Client: My target is a sugar diacid utilization regulator from Eubacteriales, possibly just one domain of it: MHEIHQYDIQKNGELIDTLECYLNHKQSIRKTSELMGVHARTVSYRLQKIVKLTRIDFDNIVEMLAVRNGIIILKILELL

My starting antibody Fv is: VH: EVQLVESGGGLVQPGGSLRLSCAASEFTISDYDISWVRQAPGKGLEWVSVIWPDGGADYADSVKGRFTISRDSSKNTLYLQMNSLRAEDTAVYYCARLKHPHRLAYWGQGTLVTVSS VL: DIQMTQPPSPLFASVGDRVTITCRASQSVDFFLAWYQQKPGKAPKLLIYKASNLQSGVPSRFSGSGSETEFTLTISSLQPDDFATYYCQQYYTLPWTFGQGTKVEIK

A model of the two together, with the target as the first chain:
Amino acid sequence: MHEIHQYDIQKNGELIDTLECYLNHKQSIRKTSELMGVHARTVSYRLQKIVKLTRIDFDNIVEMLAVRNGIIILKILELL
Amino acid sequence: EVQLVESGGGLVQPGGSLRLSCAASEFTISDYDISWVRQAPGKGLEWVSVIWPDGGADYADSVKGRFTISRDSSKNTLYLQMNSLRAEDTAVYYCARLKHPHRLAYWGQGTLVTVSS
Amino acid sequence: DIQMTQPPSPLFASVGDRVTITCRASQSVDFFLAWYQQKPGKAPKLLIYKASNLQSGVPSRFSGSGSETEFTLTISSLQPDDFATYYCQQYYTLPWTFGQGTKVEIK
Repeated sequence: MHEIHQYDIQKNGELIDTLECYLNHKQSIRKTSELMGVHARTVSYRLQKIVKLTRIDFDNIVEMLAVRNGIIILKILELL
Repeated sequence: EVQLVESGGGLVQPGGSLRLSCAASEFTISDYDISWVRQAPGKGLEWVSVIWPDGGADYADSVKGRFTISRDSSKNTLYLQMNSLRAEDTAVYYCARLKHPHRLAYWGQGTLVTVSS
Repeated sequence: DIQMTQPPSPLFASVGDRVTITCRASQSVDFFLAWYQQKPGKAPKLLIYKASNLQSGVPSRFSGSGSETEFTLTISSLQPDDFATYYCQQYYTLPWTFGQGTKVEIK
């Protein structure tokens, strides 16, 4: 998650927000694009960028649990 | 299990039109990116078009302006409207559902389109 | 557009052989590379994604390696069911493009 956060800062990107929305909505591109107000293609390529930065596999349930925990930790740290 | 079944192929003359269908089962078609991929007889695979969950579309340059990808959510069916057909459009046409990001994980059996006088 | 190049087809092999099929991209596709198997009259079947990740249900004798522009599919011990045509495909950027295929034929 740190690599995505560094990228978001550098690029004014919304990768962490997109990832959180995607995971919270059953990995639905359609729902994520609706909620974030962006085209589905944009969501799809943001997810590809996340995979490039982190090497995560959305089919790996253990990795997805770790990703969700990482997002929570980052939110806590940024509130500090 | 995820299934995709193409239909609507056949013989058509150059300059003609044809609409292909891809019936989906075990998933909601508007929730996923779905592509058409074609294969000319004895040749390799060529990506043709993709429809995104929000209804946006992208096309290969070779078909842009002539082909239109669409869907009917009430019938859970993907379509490819092919206009101004040319001999080089002769191929087996597959629909394939993407698994993110962007790999073609689920394929139909294909439907043959022959463009010939 | 990114061109994907596979070696000349066919590749002749015997049951039990270690078979290696290569794929080269005209520019970097990072690790967004897939391998497909296709038998005559059948749809392609996804074998490998992310250059090296085995798709669910695919036998462990299949493996993939490489990154950027050079990729390899390996069949550790060729089985009778493995005589087929193999395609690489980049899914890094549109248009998504395939190699021309490598047919594995019985020697």

How does it sit?

Consultant: Every structure and binding effect I describe is computed, not measured. H: and L: mark the antibody's heavy and light chains, each numbered sequentially; residues without a prefix are the target's.

CDR-H3 lies against helical residues, with H:H100 on I29, H:P101 on Q48 and V51, and H:H102 hydrogen bonding to S44 and Q48. From CDR-H2, H:W52 covers R41 and S44, and H:P53 meets I29, R30 and A40. The light chain rests H:P101's neighbours L:F31 and L:F32 against V51 and K52, and reaches the loop from R55 to D57. Salt bridges join H:D31 to R30, H:D58 to R41, L:D30 to K52, and both H:K99 and H:R103 to D59.

Client: Does H:H100->Q damage the interface?

Consultant: No, it likely benefits binding, and this variant becomes the incumbent. Histidine rests only against I29. Glutamine keeps that contact, reaches Y22 and L47, and hydrogen bonds to S44. Its flexible chain and polar tip seem to suit a largely hydrophobic patch with a hydroxyl at its edge.

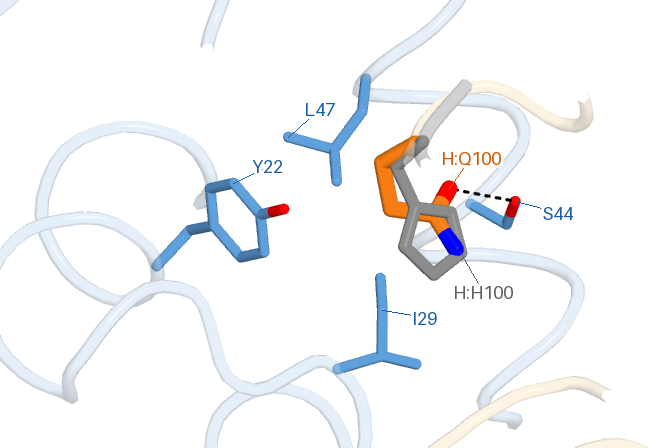
H:H100->Q beside Y22, I29, S44 and L47, with the old side chain gray, the new one orange and target residues blue. The close-ups each come from a single predicted structure, whose polar contacts are dashed; the text counts only contacts that most of the models share.

Client: Give a verdict on H:P53->I, H:Q100->I and H:H102->L together: tighter, looser or the same?

Consultant: Much looser, by prediction, with no reliable placement on the target. These aliphatic side chains cannot make the hydrogen bonds of H:Q100 and H:H102, and losing proline may relax CDR-H2. The blame cannot be assigned to any one.

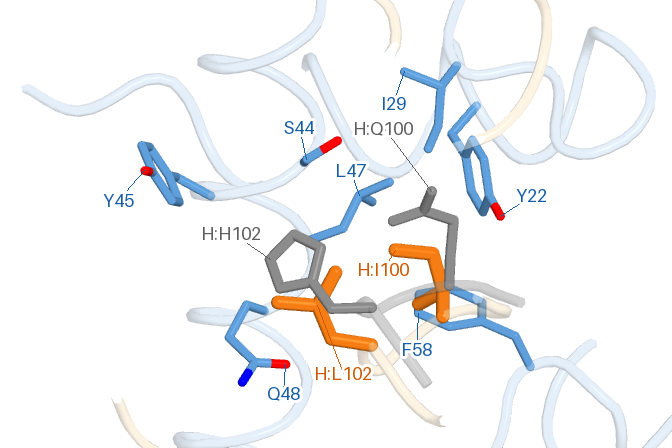
H:Q100->I and H:H102->L with Y22, I29, S44, Y45, L47, Q48 and F58.

Client: Should H:S30->D with H:D58->L and H:R103->P be considered a gain-of-binding variant?

Consultant: No, it is predicted to lose binding. In CDR-H1, the serine's hydrogen bond to R30 gives way to a glancing contact. Leucine lies against R41 without a salt bridge, and proline abandons D59. H:Q100 also loses S44 and L47, although H:D33 and H:W52 gain hydrogen bonds to S44. The missing charge pairs are plausible causes.

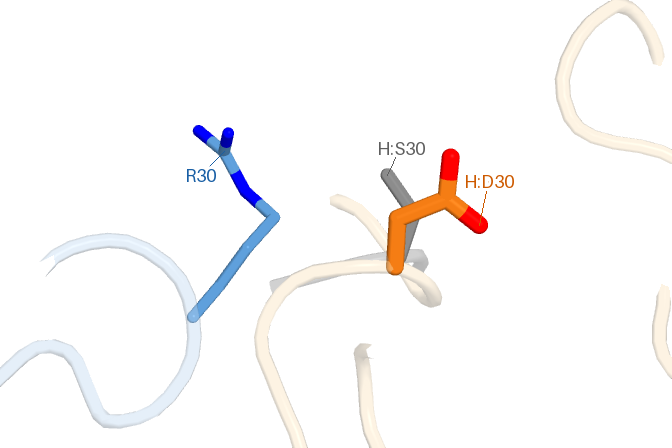
H:S30->D next to R30.

Client: Would L:Y49->I harm the interface?

Consultant: Yes, binding likely suffers badly, and no dependable complex emerges. This framework tyrosine both lies against D57 and hydrogen bonds to it. Isoleucine is shorter and lacks a hydroxyl, so I infer that the ring's reach and polar tip matter here.

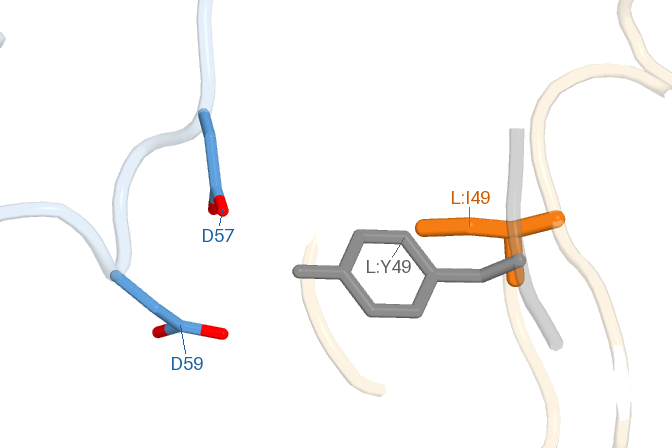
L:Y49->I with D57 and D59.

Client: Tighter, looser or the same for H:S30->D, H:D31->S, L:F31->Y and L:Y91->R?

Consultant: Predicted to be far looser, with the pose left uncertain. The heavy-chain pair replaces the residues bonding to R30. The light-chain pair alters the ring over V51, K52 and R55 and adds positive charge where CDR-L3's backbone binds Q48. Any of these could contribute.

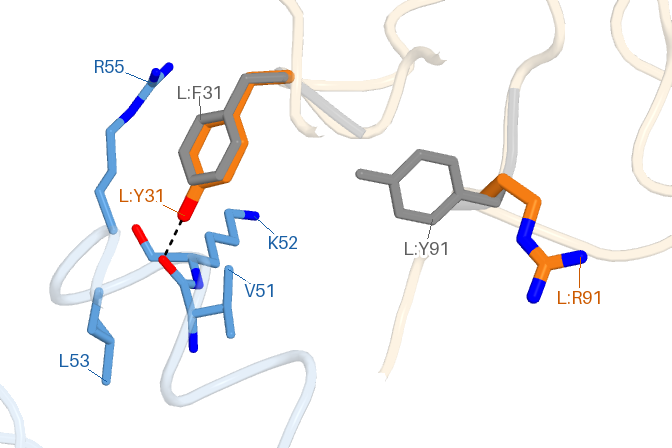
L:F31->Y and L:Y91->R with V51, K52, L53 and R55.

Client: Is there a gain from H:D31->W, L:D30->Q, L:F32->V and L:Y92->K?

Consultant: No, the prediction is a large loss, without a trustworthy pose. The acids that pair with R30 and K52 both go, the ring against Q48, V51 and K52 shrinks, and a lysine arrives near K52. The charges look poorly matched, though no substitution is isolated.

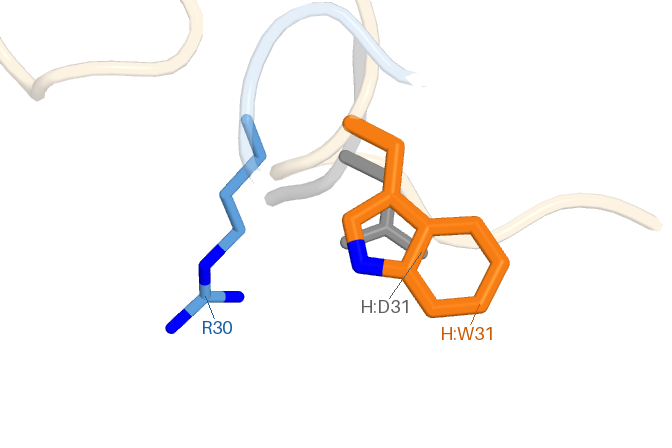
H:D31->W near R30, with the variant laid onto the earlier design's pose.

Client: Does L:N53->S damage the interface?

Consultant: No, binding likely holds, and the incumbent stays. This CDR-L2 asparagine hydrogen bonds to D57, whereas the shorter serine makes no lasting contact, and L:K50 slips off V51. Both contacts appear dispensable.

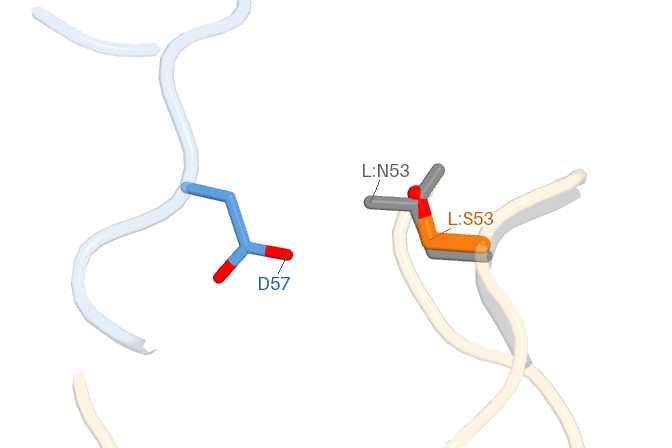
L:N53->S beside D57.

Client: What is the verdict on L:Y92->A?

Consultant: About the same predicted binding, so it is not kept. Tyrosine's hydrogen bond to Q48 comes from its backbone, and alanine only grazes Y45 and Q48. Apparently the ring adds little.

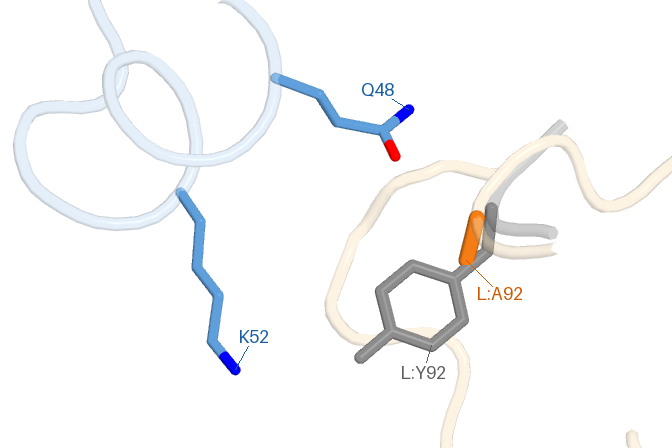
L:Y92->A with Q48 and K52.

Client: Do H:D58->G, H:R103->K, L:Y92->F and L:L94->N amount to a gain?

Consultant: No, modelled binding falls sharply and the placement is unreliable. Glycine cannot pair with R41, and lysine keeps the charge facing D59 but changes its geometry. In CDR-L3, L:Y92 has already tolerated alanine and L:L94 only brushes R41 and Y45. That makes me suspect the heavy-chain pair, without proof.

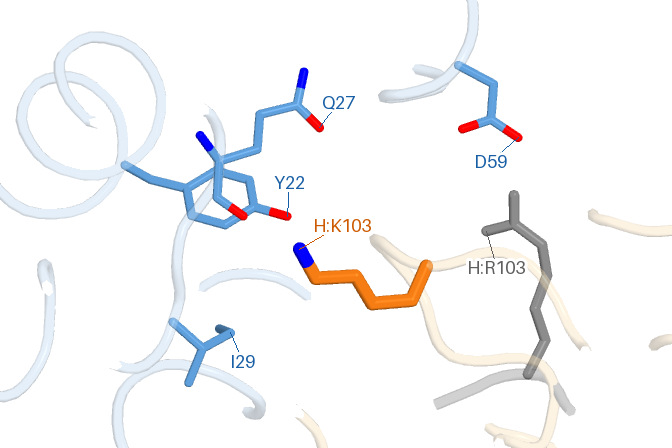
H:R103->K with Y22, Q27, I29 and D59, the variant laid onto the earlier design's pose.

Client: Would H:D31->Y, L:F32->L and L:Y49->R hurt the interface?

Consultant: Yes, binding likely suffers greatly, with no convincing pose. The variant gives up the R30 salt bridge, trims the side chain against Q48, V51 and K52, and replaces the tyrosine on D57. Arginine could in principle pair with D57, but the earlier isoleucine result makes losing that tyrosine a suspect.

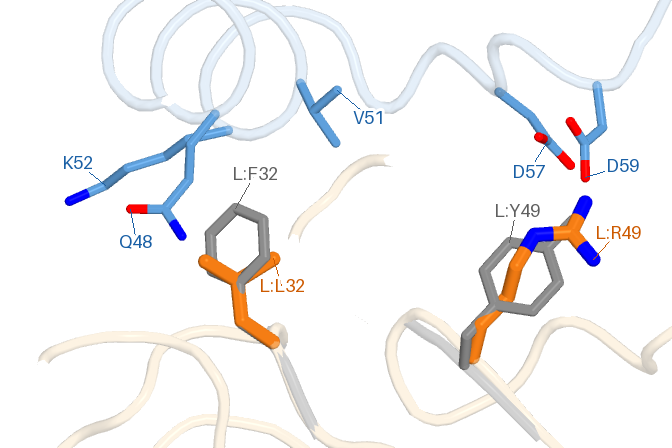
L:F32->L and L:Y49->R with Q48, V51, K52, D57 and D59, the variant laid onto the earlier design's pose.

Client: Tighter, looser or the same with L:K50->E?

Consultant: Tighter, as predicted, making it the new incumbent. Lysine lies against V51 and R55 and hydrogen bonds to the backbone of R55 and I56. Glutamate merely skims them, and L:N53 loses its bond to D57. The contacts do not explain the gain.

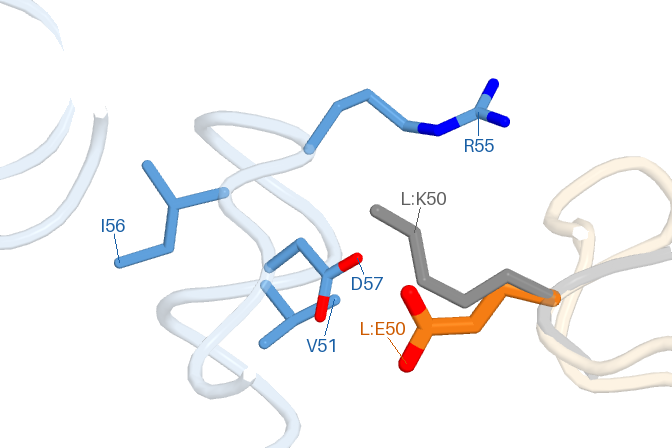
L:K50->E with V51, R55, I56 and D57.

Client: Does combining H:D31->N, H:D54->E and L:F31->R gain binding?

Consultant: No, predicted binding is neutral, and the incumbent stands. Asparagine trades the R30 salt bridge for a hydrogen bond, while glutamate keeps the bond to A40's backbone and adds contact with H39. Arginine leaves V51 and K52 and puts its positive charge close to R55. Elsewhere, H:D33 meets I29, H:Q100 meets Y22, and L:Y92 bonds to K52, so gains and losses may cancel.

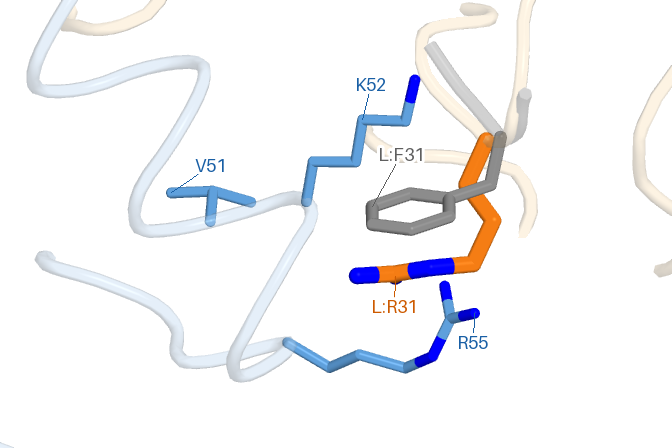
L:F31->R with V51, K52 and R55.

Client: Is the interface damaged by H:D54->W, H:P101->H and H:R103->D?

Consultant: Yes, binding likely suffers severely, and the complex cannot be placed with confidence. Tryptophan replaces a small hydrogen-bonding partner of A40, histidine displaces the compact proline against Q48 and V51, and aspartate faces D59 with a like charge. Crowding and repulsion are both plausible.

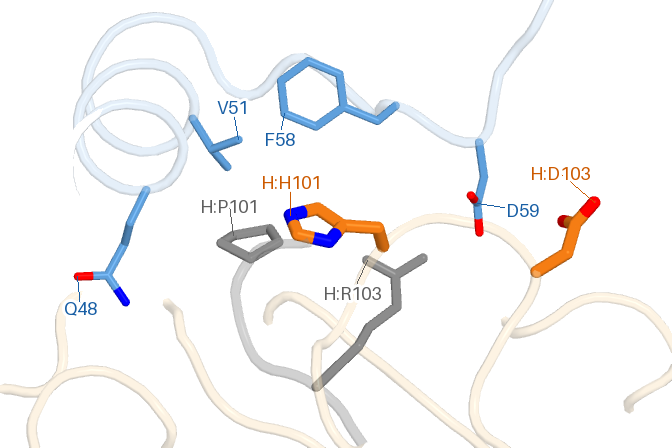
H:P101->H and H:R103->D with Q48, V51, F58 and D59, the variant laid onto the earlier design's pose.

Client: Your verdict on H:D33->E, L:E50->K, L:Y91->D and L:L94->M?

Consultant: Predicted tighter, and all four enter the incumbent. The restored lysine regains V51 and the backbone bonds to R55 and I56. L:D91 keeps the backbone bond to Q48, H:E33 skims I29 and S44 as aspartate does, and L:M94 loses leucine's faint contacts. Since removing that lysine also helps, in the earlier setting, I cannot credit its return, and the contacts leave the gain unexplained.

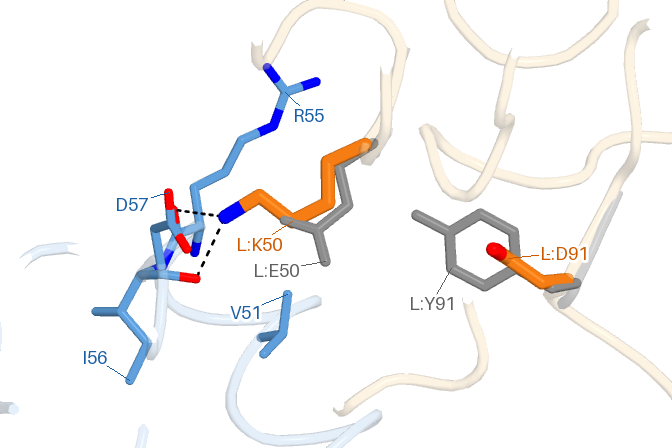
L:E50->K and L:Y91->D with V51, R55, I56 and D57.

Client: Should H:H102->F with L:N53->S and L:Y92->N count as a gain?

Consultant: Yes, it is expected to gain binding and takes over as incumbent. Phenylalanine gives up histidine's hydrogen bonds but lies against S44, Y45 and Q48, while H:E33 takes up bonding to S44 as H:Q100 lets go. L:S53 releases D57, and L:N92 loses the bonds to Q48 and K52. Better ring packing is a reasonable guess, as L:N53->S alone is neutral, but it is not isolated.

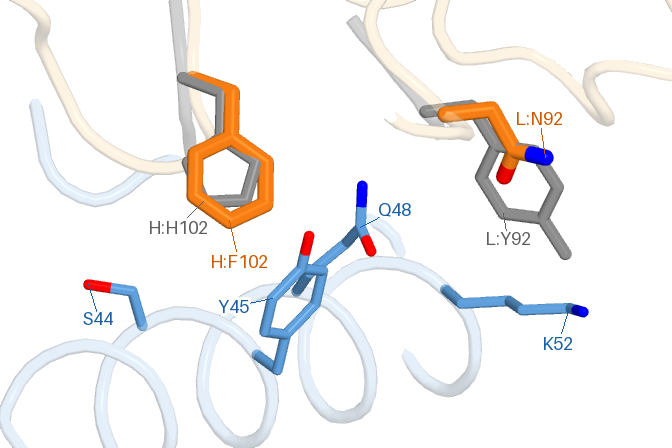
H:H102->F and L:Y92->N with S44, Y45, Q48 and K52.

Client: Does H:S30->N do any damage?

Consultant: No, binding likely holds, and the incumbent is unchanged. In this setting serine only grazes R30, and so does asparagine. One small polar residue seems as good as the other at this edge.

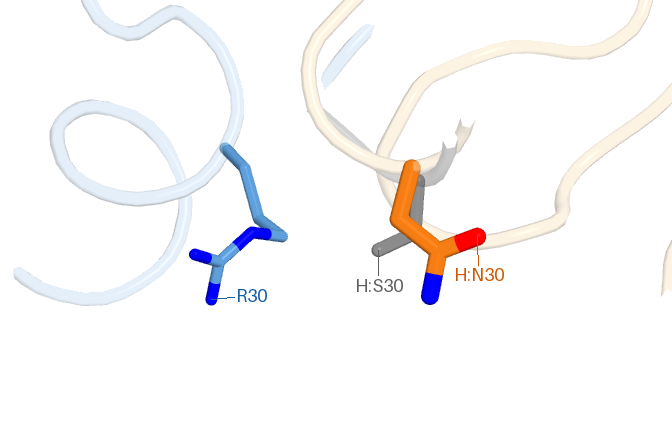
H:S30->N beside R30.

Client: And H:S30->N together with H:L98->H and L:F32->L: tighter, looser or the same?

Consultant: Tighter in the prediction, so all three carry forward. H:N30 still just brushes R30, and neither residue at H:98, in CDR-H3, holds a contact. L:L32 keeps Q48 and K52 but leaves V51, while K52 swaps its salt bridge with L:D30 for a hydrogen bond to L:N92. With H:S30->N neutral alone, the other two are likelier contributors, though the contacts give no clear reason.

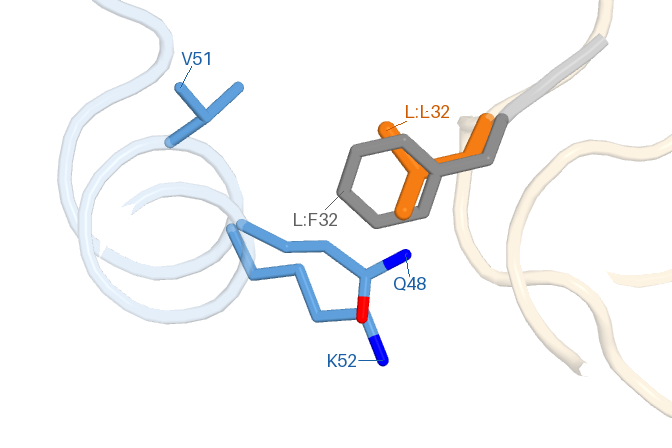
L:F32->L with Q48, V51 and K52.

Client: Is L:W96->Y a gain-of-binding variant?

Consultant: No, it loses predicted binding and is dropped. This CDR-L3 tryptophan only grazes Y45, and tyrosine has no lasting contact. H:W52 gains A40, but H:K99 no longer lies against D59, nor H:P101 against Q48. The larger ring may help hold CDR-H3 in position.

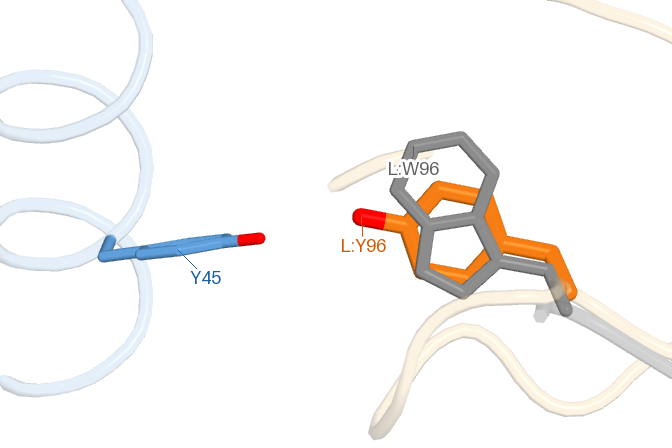
L:W96->Y near Y45.

Client: Which design is best overall?

Consultant: The incumbent carrying H:S30->N, H:D33->E, H:L98->H, H:H100->Q, H:H102->F, L:F32->L, L:N53->S, L:Y91->D, L:Y92->N and L:L94->M. Its predicted binding is far better than the start's, and its interface is modelled with confidence.

Its sequence is: VH: EVQLVESGGGLVQPGGSLRLSCAASEFTINDYEISWVRQAPGKGLEWVSVIWPDGGADYADSVKGRFTISRDSSKNTLYLQMNSLRAEDTAVYYCARHKQPFRLAYWGQGTLVTVSS VL: DIQMTQPPSPLFASVGDRVTITCRASQSVDFLLAWYQQKPGKAPKLLIYKASSLQSGVPSRFSGSGSETEFTLTISSLQPDDFATYYCQQDNTMPWTFGQGTKVEIK

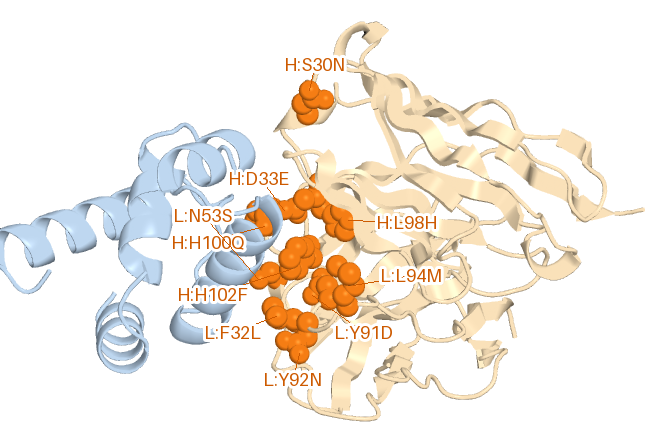
The whole final complex, with the target pale blue, the binder pale orange and side chains that differ from the start as orange spheres.

Client: So what does this target want from a binder?

Consultant: The predictions favor a closely fitted CDR-H3, with glutamine at H:100 against I29, L47 and F58, proline at H:101 on Q48 and V51, and phenylalanine at H:102 across S44, Y45 and Q48. H:W52 and H:P53 extend that packing, while the acids at H:33 and H:54 hydrogen bond to S44 and A40's backbone. Around them, the favored design has complementary charges: acids at H:31 and H:58 for R30 and R41, and bases at H:99 and H:103 for D59. Support for most of these comes from combined substitutions.

On the light chain, the predictions favor tyrosine at L:49 for D57 and tryptophan at L:96, each backed by a single substitution, along with hydrophobic residues at L:31 and L:32 against the helix bearing K52. There is more freedom at H:30, L:50, L:53 and L:92. They argue against replacing L:Y49, shrinking L:W96, or stripping the charged partners from R41 and D59.